User: The target is the anti-sigma K factor RskA C-terminal domain-containing protein from Bacillales.

Target sequence: MVIQASRLQQLQKDEVYQVWLIKDDKPVSAGAFVADEQGNGTVIYKMTEEQRKQKWDTMAITLEPSANNKLPQGDIVLSSAL

Starting binder sequence: GPPPKSVAEVRRRLIERAGLSASDLDKPVRLMEDKNGEVAMVYILFETDEPTPEQLAERERLHDIYEEIMQ

In silico complex, binder last:
Amino acid sequence: MVIQASRLQQLQKDEVYQVWLIKDDKPVSAGAFVADEQGNGTVIYKMTEEQRKQKWDTMAITLEPSANNKLPQGDIVLSSAL
Amino acid sequence: GPPPKSVAEVRRRLIERAGLSASDLDKPVRLMEDKNGEVAMVYILFETDEPTPEQLAERERLHDIYEEIMQ
Repeated sequence: MVIQASRLQQLQKDEVYQVWLIKDDKPVSAGAFVADEQGNGTVIYKMTEEQRKQKWDTMAITLEPSANNKLPQGDIVLSSAL
Repeated sequence: GPPPKSVAEVRRRLIERAGLSASDLDKPVRLMEDKNGEVAMVYILFETDEPTPEQLAERERLHDIYEEIMQ
């Protein structure tokens, strides 16, 4: 999975955008990114064969106060049915 | 004209100018709203970690149209 975002605002120290794949209300982290100086962010998430075969319900991006979250805790900035 | 302020408005203008159906645009493109209400374009390919040259060219084309809408 490749995600490329444009026109992102600069984040506060330690904040990240975190990407989630969600099935049956169970989120799995699919990477995290920050805005560069130009407002661009990129994630390349290599799905396992099992993950690629799954029918994911939702993709979400949250703005998190810090990295390495196991569950979404911050504001949802994108939520999209798949 | 002034830049649009909502995801729905930017999406509508992008569909119109890209010459795509709504469903074809929504396959790779999502729009998100940041803290300040500014609309960011998110380009997403679920099925690959290596985009083809055609996918990269289409992303660039859609990004250029998005930037014109946001000017």

All structures and binding outcomes here are computational predictions, and none has been measured.

Claim: the binder's M41L/E67Q variant binds better than the parent, meaning the best design so far. Agree or disagree?

Model: Disagree; it is predicted to bind far worse. In the parent, strand residue M41 makes a backbone hydrogen bond with target S6, and helix residue E67 forms a salt bridge with target R7. Glutamine lacks the charge for that bridge, but the variant has no reliable modelled pose, and neither change can be blamed individually.

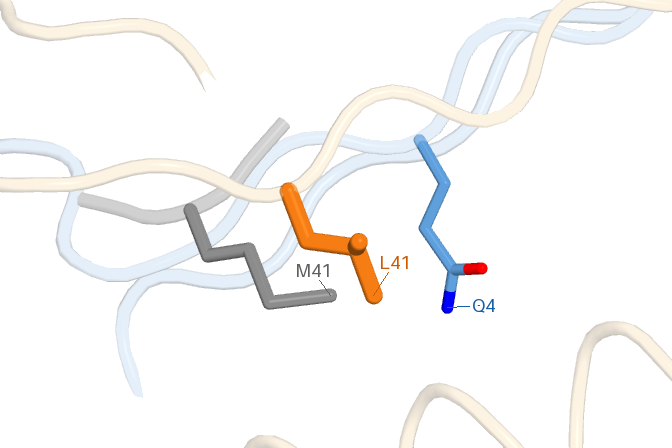
M41L near target Q4, with the old side chain gray, the new one orange and target residues blue. The close-ups each come from a single predicted structure, whose polar contacts are dashed; the discussion ignores those that don't recur across predictions.

User: Does I44V make this a weaker binder?

Model: Not weaker, just about equivalent in the prediction. On the binder's second strand, I44 rests against target I3 and M59. Valine keeps those contacts and adds target M1, so a smaller branched hydrophobic residue seems adequate. The parent stays.

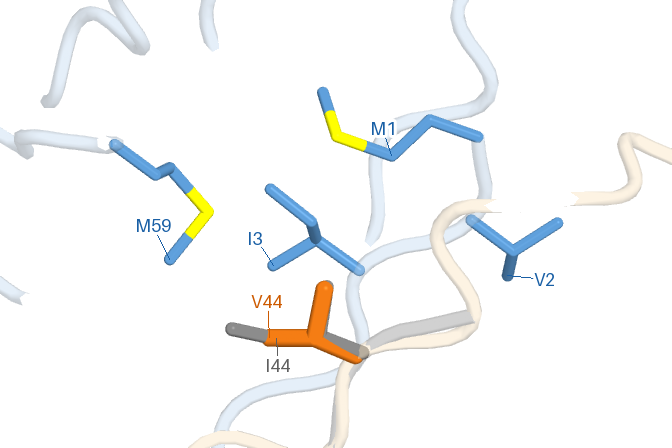
I44V with target M1, V2, I3 and M59.

User: If Y66H/M70F were made, would you call the result stronger or weaker?

Model: Much weaker, by prediction. Y66 and M70, on the binder's third helix, both lie against target R7. A smaller, more polar ring and a rigid replacement for methionine might fit poorly around that arginine, but no dependable pose emerges to show it.

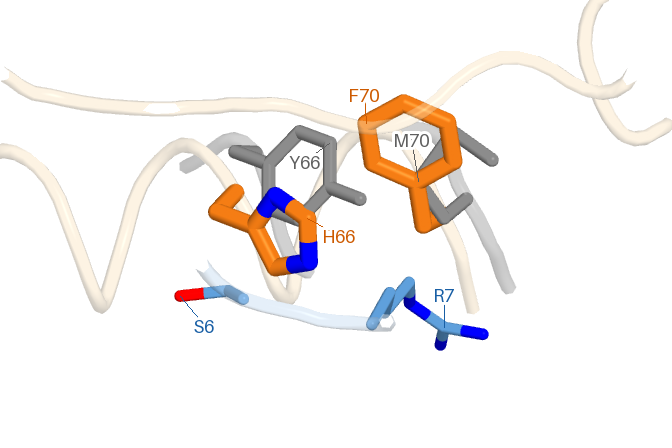
Y66H/M70F laid onto the parent's pose, with target S6 and R7.

User: Can L45F/D49Q be regarded as beneficial for engaging the target?

Model: No, it is predicted to be highly detrimental. F45 keeps the strand's backbone hydrogen bond with target V2 and adds side-chain contact there. In the following loop, D49 only grazes the target and Q49 makes no lasting contact, while binder T48 loses its backbone bond to target M1. The end of the strand pairing may be loosening.

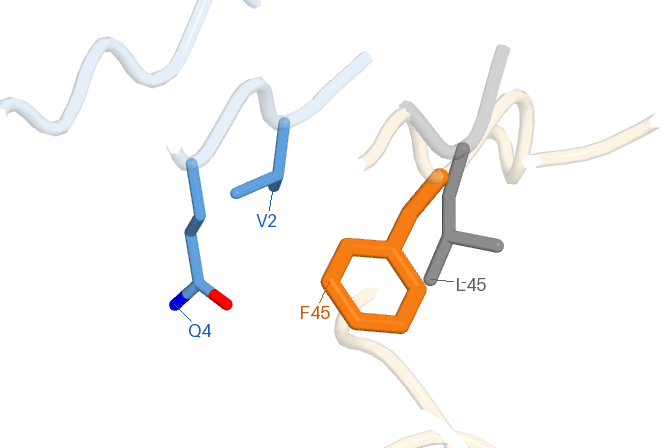
L45F with target V2 and Q4.

User: Does I44Y/L45F enhance binding?

Model: No, it reduces predicted binding. Y44 keeps target I3 and M59 and reaches target L82, while F45 again leans on target V2. Binder V42 and D49 also gain contacts, so the contacts do not explain the decline. Both variants containing L45F fare poorly, though neither isolates it.

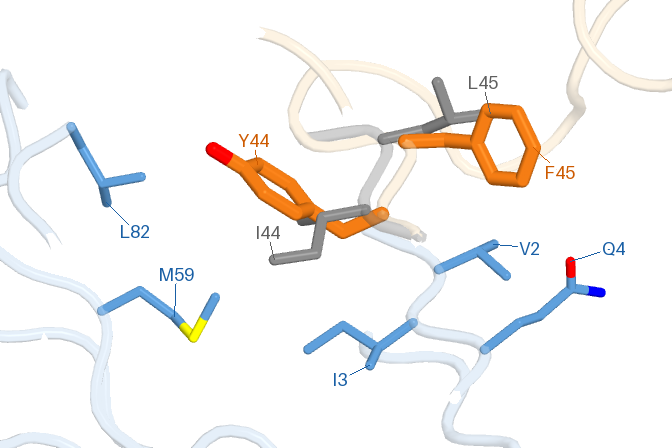
I44Y/L45F with target V2, I3, Q4, M59 and L82.

User: Claim: N36R binds better than the parent. Agree or disagree?

Model: Agree, it is predicted to bind better and becomes the parent. This loop residue gives up its hydrogen bond to target Q9 but stays against it. Nearby, salt bridges appear between binder K35 and target D75, and between binder E38 and target R7, although binder R59 loses its hydrogen bond to target Q4. The benefit may come indirectly, from how the loop settles.

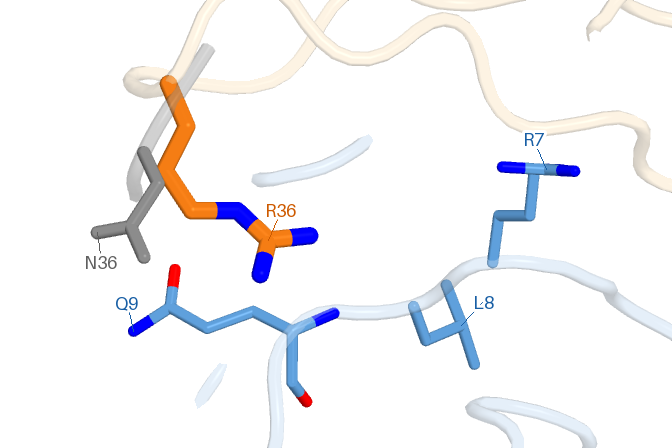
N36R with target R7, L8 and Q9.

User: Would K35M/E67D weaken binding?

Model: Yes, a weaker binder is predicted. M35 trades the loop's salt bridge with target D75 for nonpolar contact with target V77. D67 stays acidic but no longer holds target R7, perhaps because it is too short. Binder R30 also loses its hydrogen bond to target S80. Either change could be responsible.

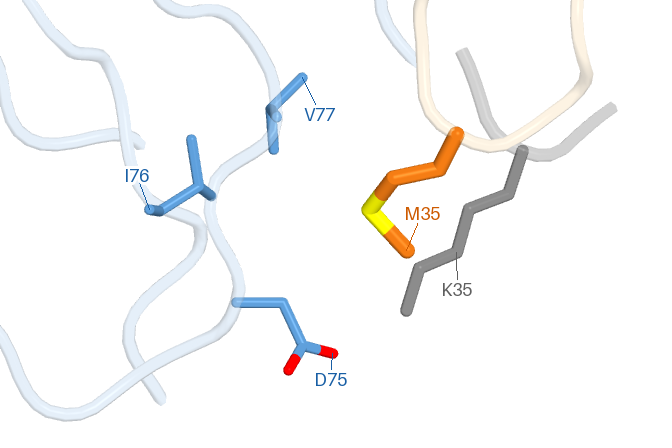
K35M with target D75, I76 and V77.

User: With R30S/M70E, is the result stronger or weaker?

Model: Far weaker, as modelled. On the binder's first strand, R30 hydrogen-bonds to target S80, whereas the short serine only contacts target L78. E70 still lies against target R7, but binder E38 loses its salt bridge to that arginine. The pair leaves each change's share unresolved.

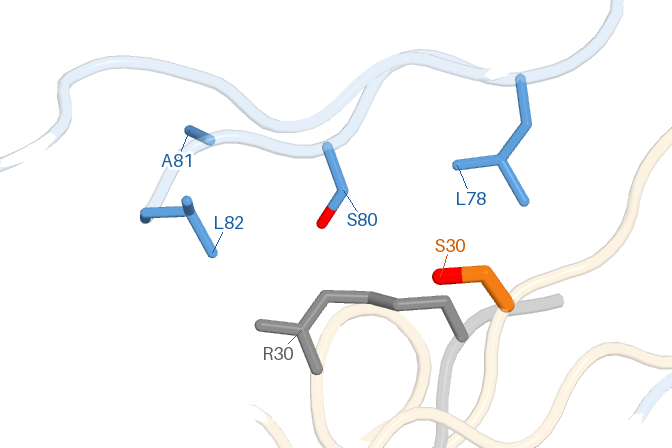
R30S with target L78, S80, A81 and L82.

User: Is Y66I/E67K beneficial for engaging the target?

Model: No, it is computed to be severely detrimental, and no credible pose is found. The changes remove an aromatic ring beside target R7 and turn its acidic partner positive. Lost packing and charge repulsion are both plausible causes.

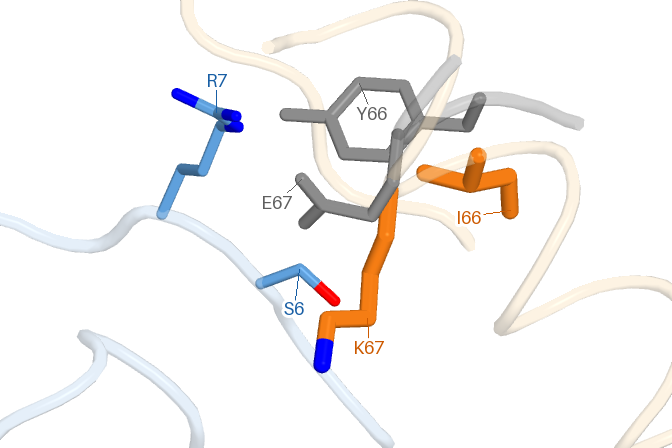
Y66I/E67K laid onto the parent's pose, with target S6 and R7.

User: Does E67K alone enhance binding?

Model: No, it greatly reduces predicted binding. The salt bridge with target R7 disappears, and lysine finds no stable partner. Binder R36 and V42 also lose contact with target Q9 and L78, respectively. This change suffices for a large loss and, together with the glutamine and aspartate variants, suggests that position 67 needs both negative charge and reach.

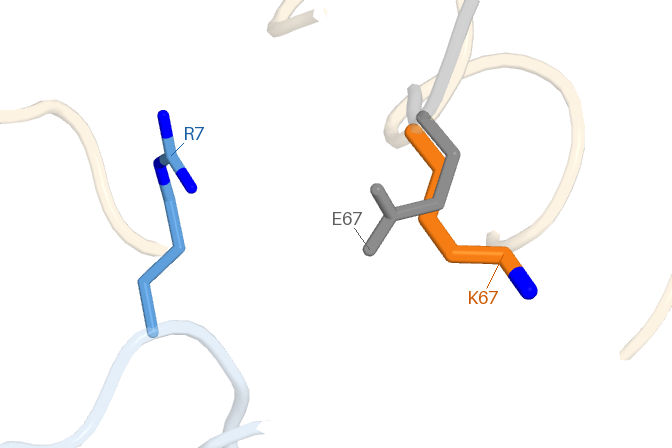
E67K with target R7.

User: Claim: R30I/E67Q is a better binder than the parent. Agree or disagree?

Model: Disagree; it is expected to bind far worse. I30 touches target S80, but its side chain cannot hydrogen-bond, and neutral Q67 lets go of target R7. Binder F46 also slips away from target M47 and W56. Polar anchors on separate parts of the binder go together, which probably accounts for the drop.

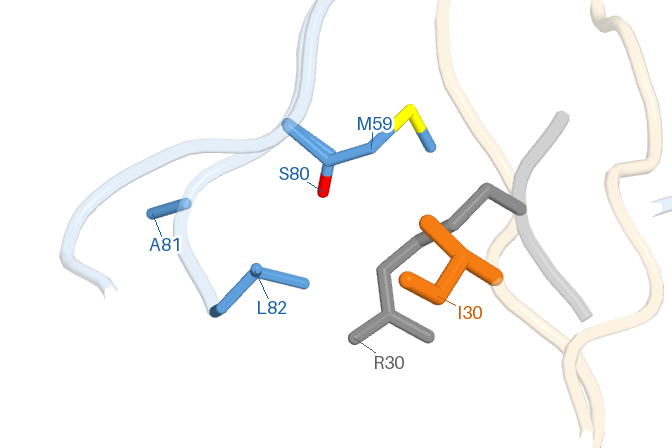
R30I with target M59, S80, A81 and L82.

User: I wonder whether R30L/F46L makes a weaker binder.

Model: Yes, a much weaker one in the prediction. L30 rests on target L78 and S80 without arginine's hydrogen bond. F46, just past the binder's second strand, fills a hydrophobic patch of target M1, L21, M47, W56 and L82. Leucine retains only target M1 and L82, apparently too small to span the patch.

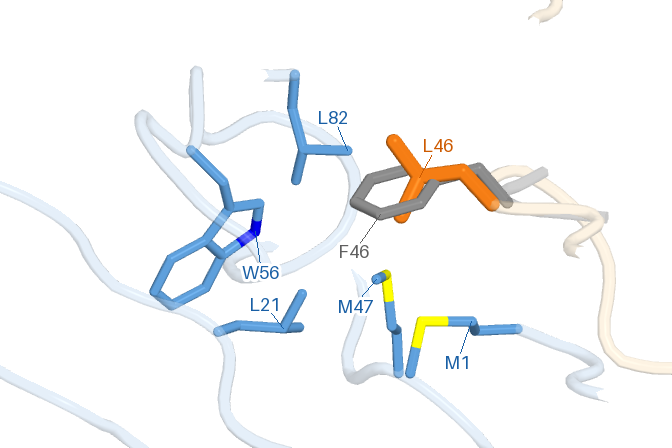
F46L with target M1, L21, M47, W56 and L82.

User: If only R30L were made, would you call it stronger or weaker?

Model: Weaker, according to the prediction. Leucine stays against target S80 but loses the hydrogen bond, as serine and isoleucine do, so that bond probably matters. The decline is milder than with R30L/F46L, implying that F46L carries a cost of its own.

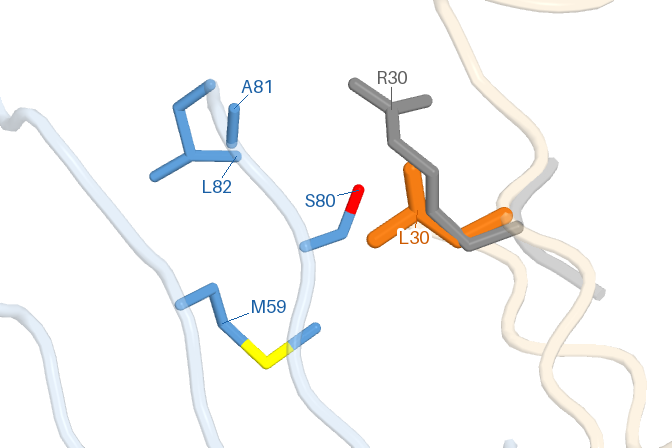
R30L with target M59, S80, A81 and L82.

User: Can M70E by itself be considered beneficial?

Model: No, it is predicted to be very detrimental. An acid near target R7 might look attractive, yet replacing the methionine that lies against it leaves no trustworthy pose. R30S/M70E retains a pose but also fares far worse. Methionine's flexible, nonpolar chain may suit this spot better than an additional charge.

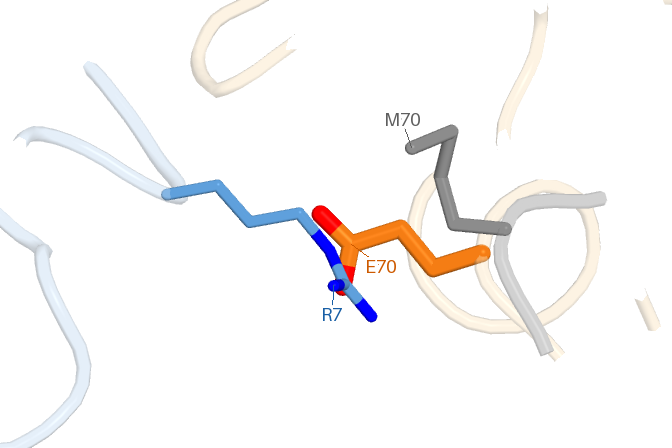
M70E laid onto the parent's pose, with target R7.

User: Does I44S/R59A improve binding?

Model: No, predicted binding falls sharply. Small, polar S44 loses target M59 and only brushes target V2 and I3. On the binder's third helix, R59 lies along target Q4 and hydrogen-bonds to target S6, while alanine scarcely reaches Q4. Both changes strip away side-chain packing, a likely cause, though their effects cannot be separated.

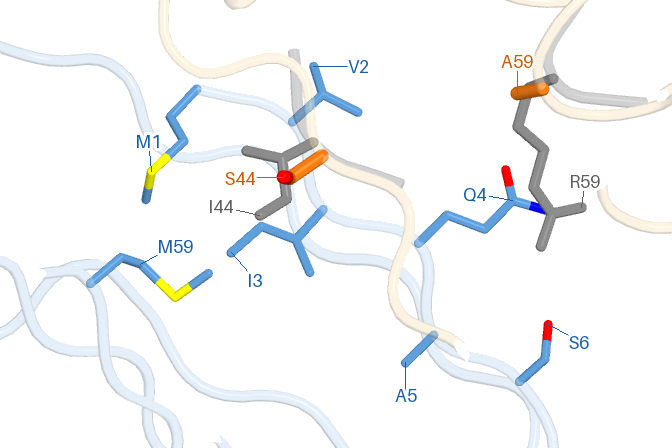
I44S/R59A with target M1, V2, I3, Q4, A5, S6 and M59.

User: Claim: L56H/Y66F binds better than the parent. Agree or disagree?

Model: Agree, predicted binding improves, and both changes carry forward. Helix position 56 has no persistent target contact before or after. F66 drops the hydroxyl, keeps a ring against target R7 and adds contact with target S6. That may be the benefit, though L56H could contribute indirectly. The gain comes despite binder E38 losing its salt bridge with target R7.

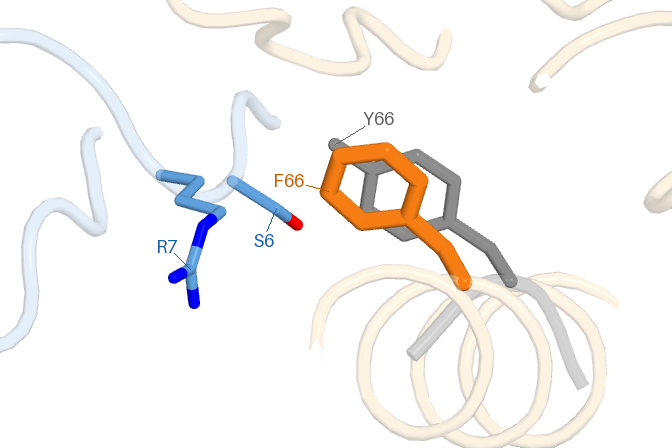
Y66F with target S6 and R7.

User: Would D24E/R59M leave the binder weaker?

Model: Not weaker; stronger, in fact, by prediction, and this becomes the parent. Position 24, on the second helix, makes no regular target contact with either acid. Binder M59 gives up arginine's hydrogen bond to target S6 but lies along target Q4, with a backbone hydrogen bond there. Binder V42 gains target A5 and I61, while binder I44 loses target I3. Length may matter more than charge at position 59, though D24E prevents assigning credit.

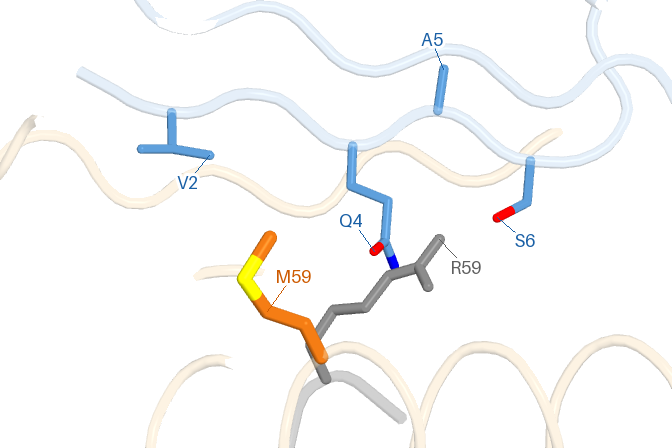
R59M with target V2, Q4, A5 and S6.

User: If M41F/T48Y were made, would the result be stronger or weaker?

Model: Weaker, as computed, so the parent stays. F41 on the strand and Y48 in the loop keep their backbone bonds to target S6 and M1. Binder M32 and D34 gain contacts, but binder V42 loses target I61 and L78, and binder D49 loses target K46. The bulky rings may shift how the strand sits.

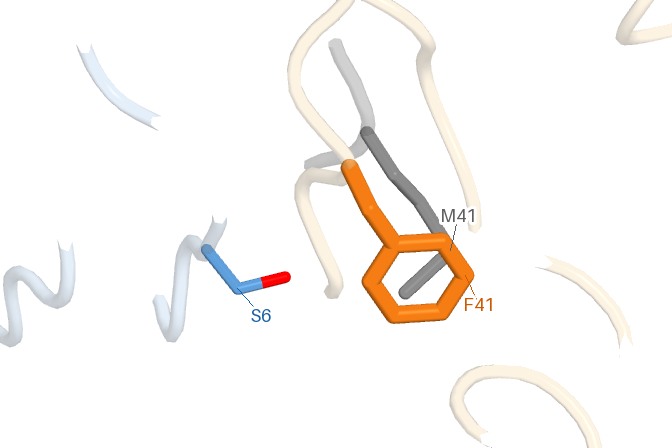
M41F with target S6.

User: Which design is best overall, and what does this target want from a binder?

Model: The best is D24E/N36R/L56H/R59M/Y66F, predicted to bind far better than the start, with a confidently modelled interface.

Final binder sequence: GPPPKSVAEVRRRLIERAGLSASELDKPVRLMEDKRGEVAMVYILFETDEPTPEQHAEMERLHDIFEEIMQ

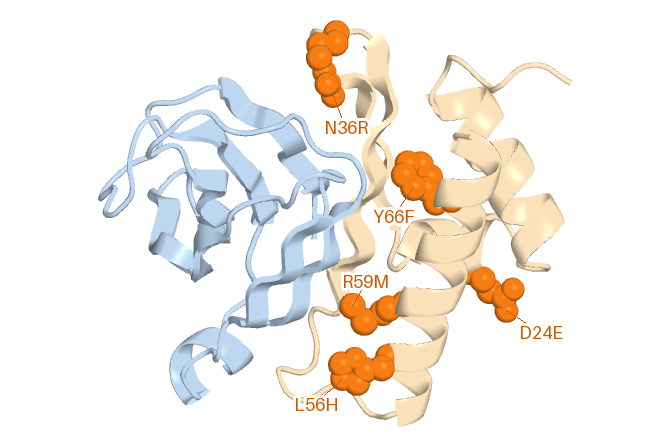
The final complex, with the target pale blue, the binder pale orange and side chains differing from the start as orange spheres.

The predictions favor a binder strand paired with the target's first strand, through backbone bonds from binder M41, Y43, L45 and T48 to target S6, Q4, V2 and M1, respectively. Hydrophobic side chains support it: V42 against target A5, I61 and L78, isoleucine or valine at 44 against target M59, and a large ring at 46 against target M1, M47, W56 and L82.

Around target R7, they favor glutamate at binder position 67, flexible methionine at 70 and a six-membered aromatic ring at 66, with phenylalanine in the best design. They also favor binder R30 hydrogen-bonding to target S80, R36 beside target Q9, with K35 bridging to target D75, and a long side chain at 59 along target Q4.

The predictions argue against reversing the charge of binder E67, making M70 acidic, removing R30's hydrogen bond or shrinking F46. On evidence from paired changes only, they also discourage neutralizing or shortening E67, placing serine at 44 with alanine at 59, and adding rings at 41, 44, 45 or 48, even where those rings make new contacts.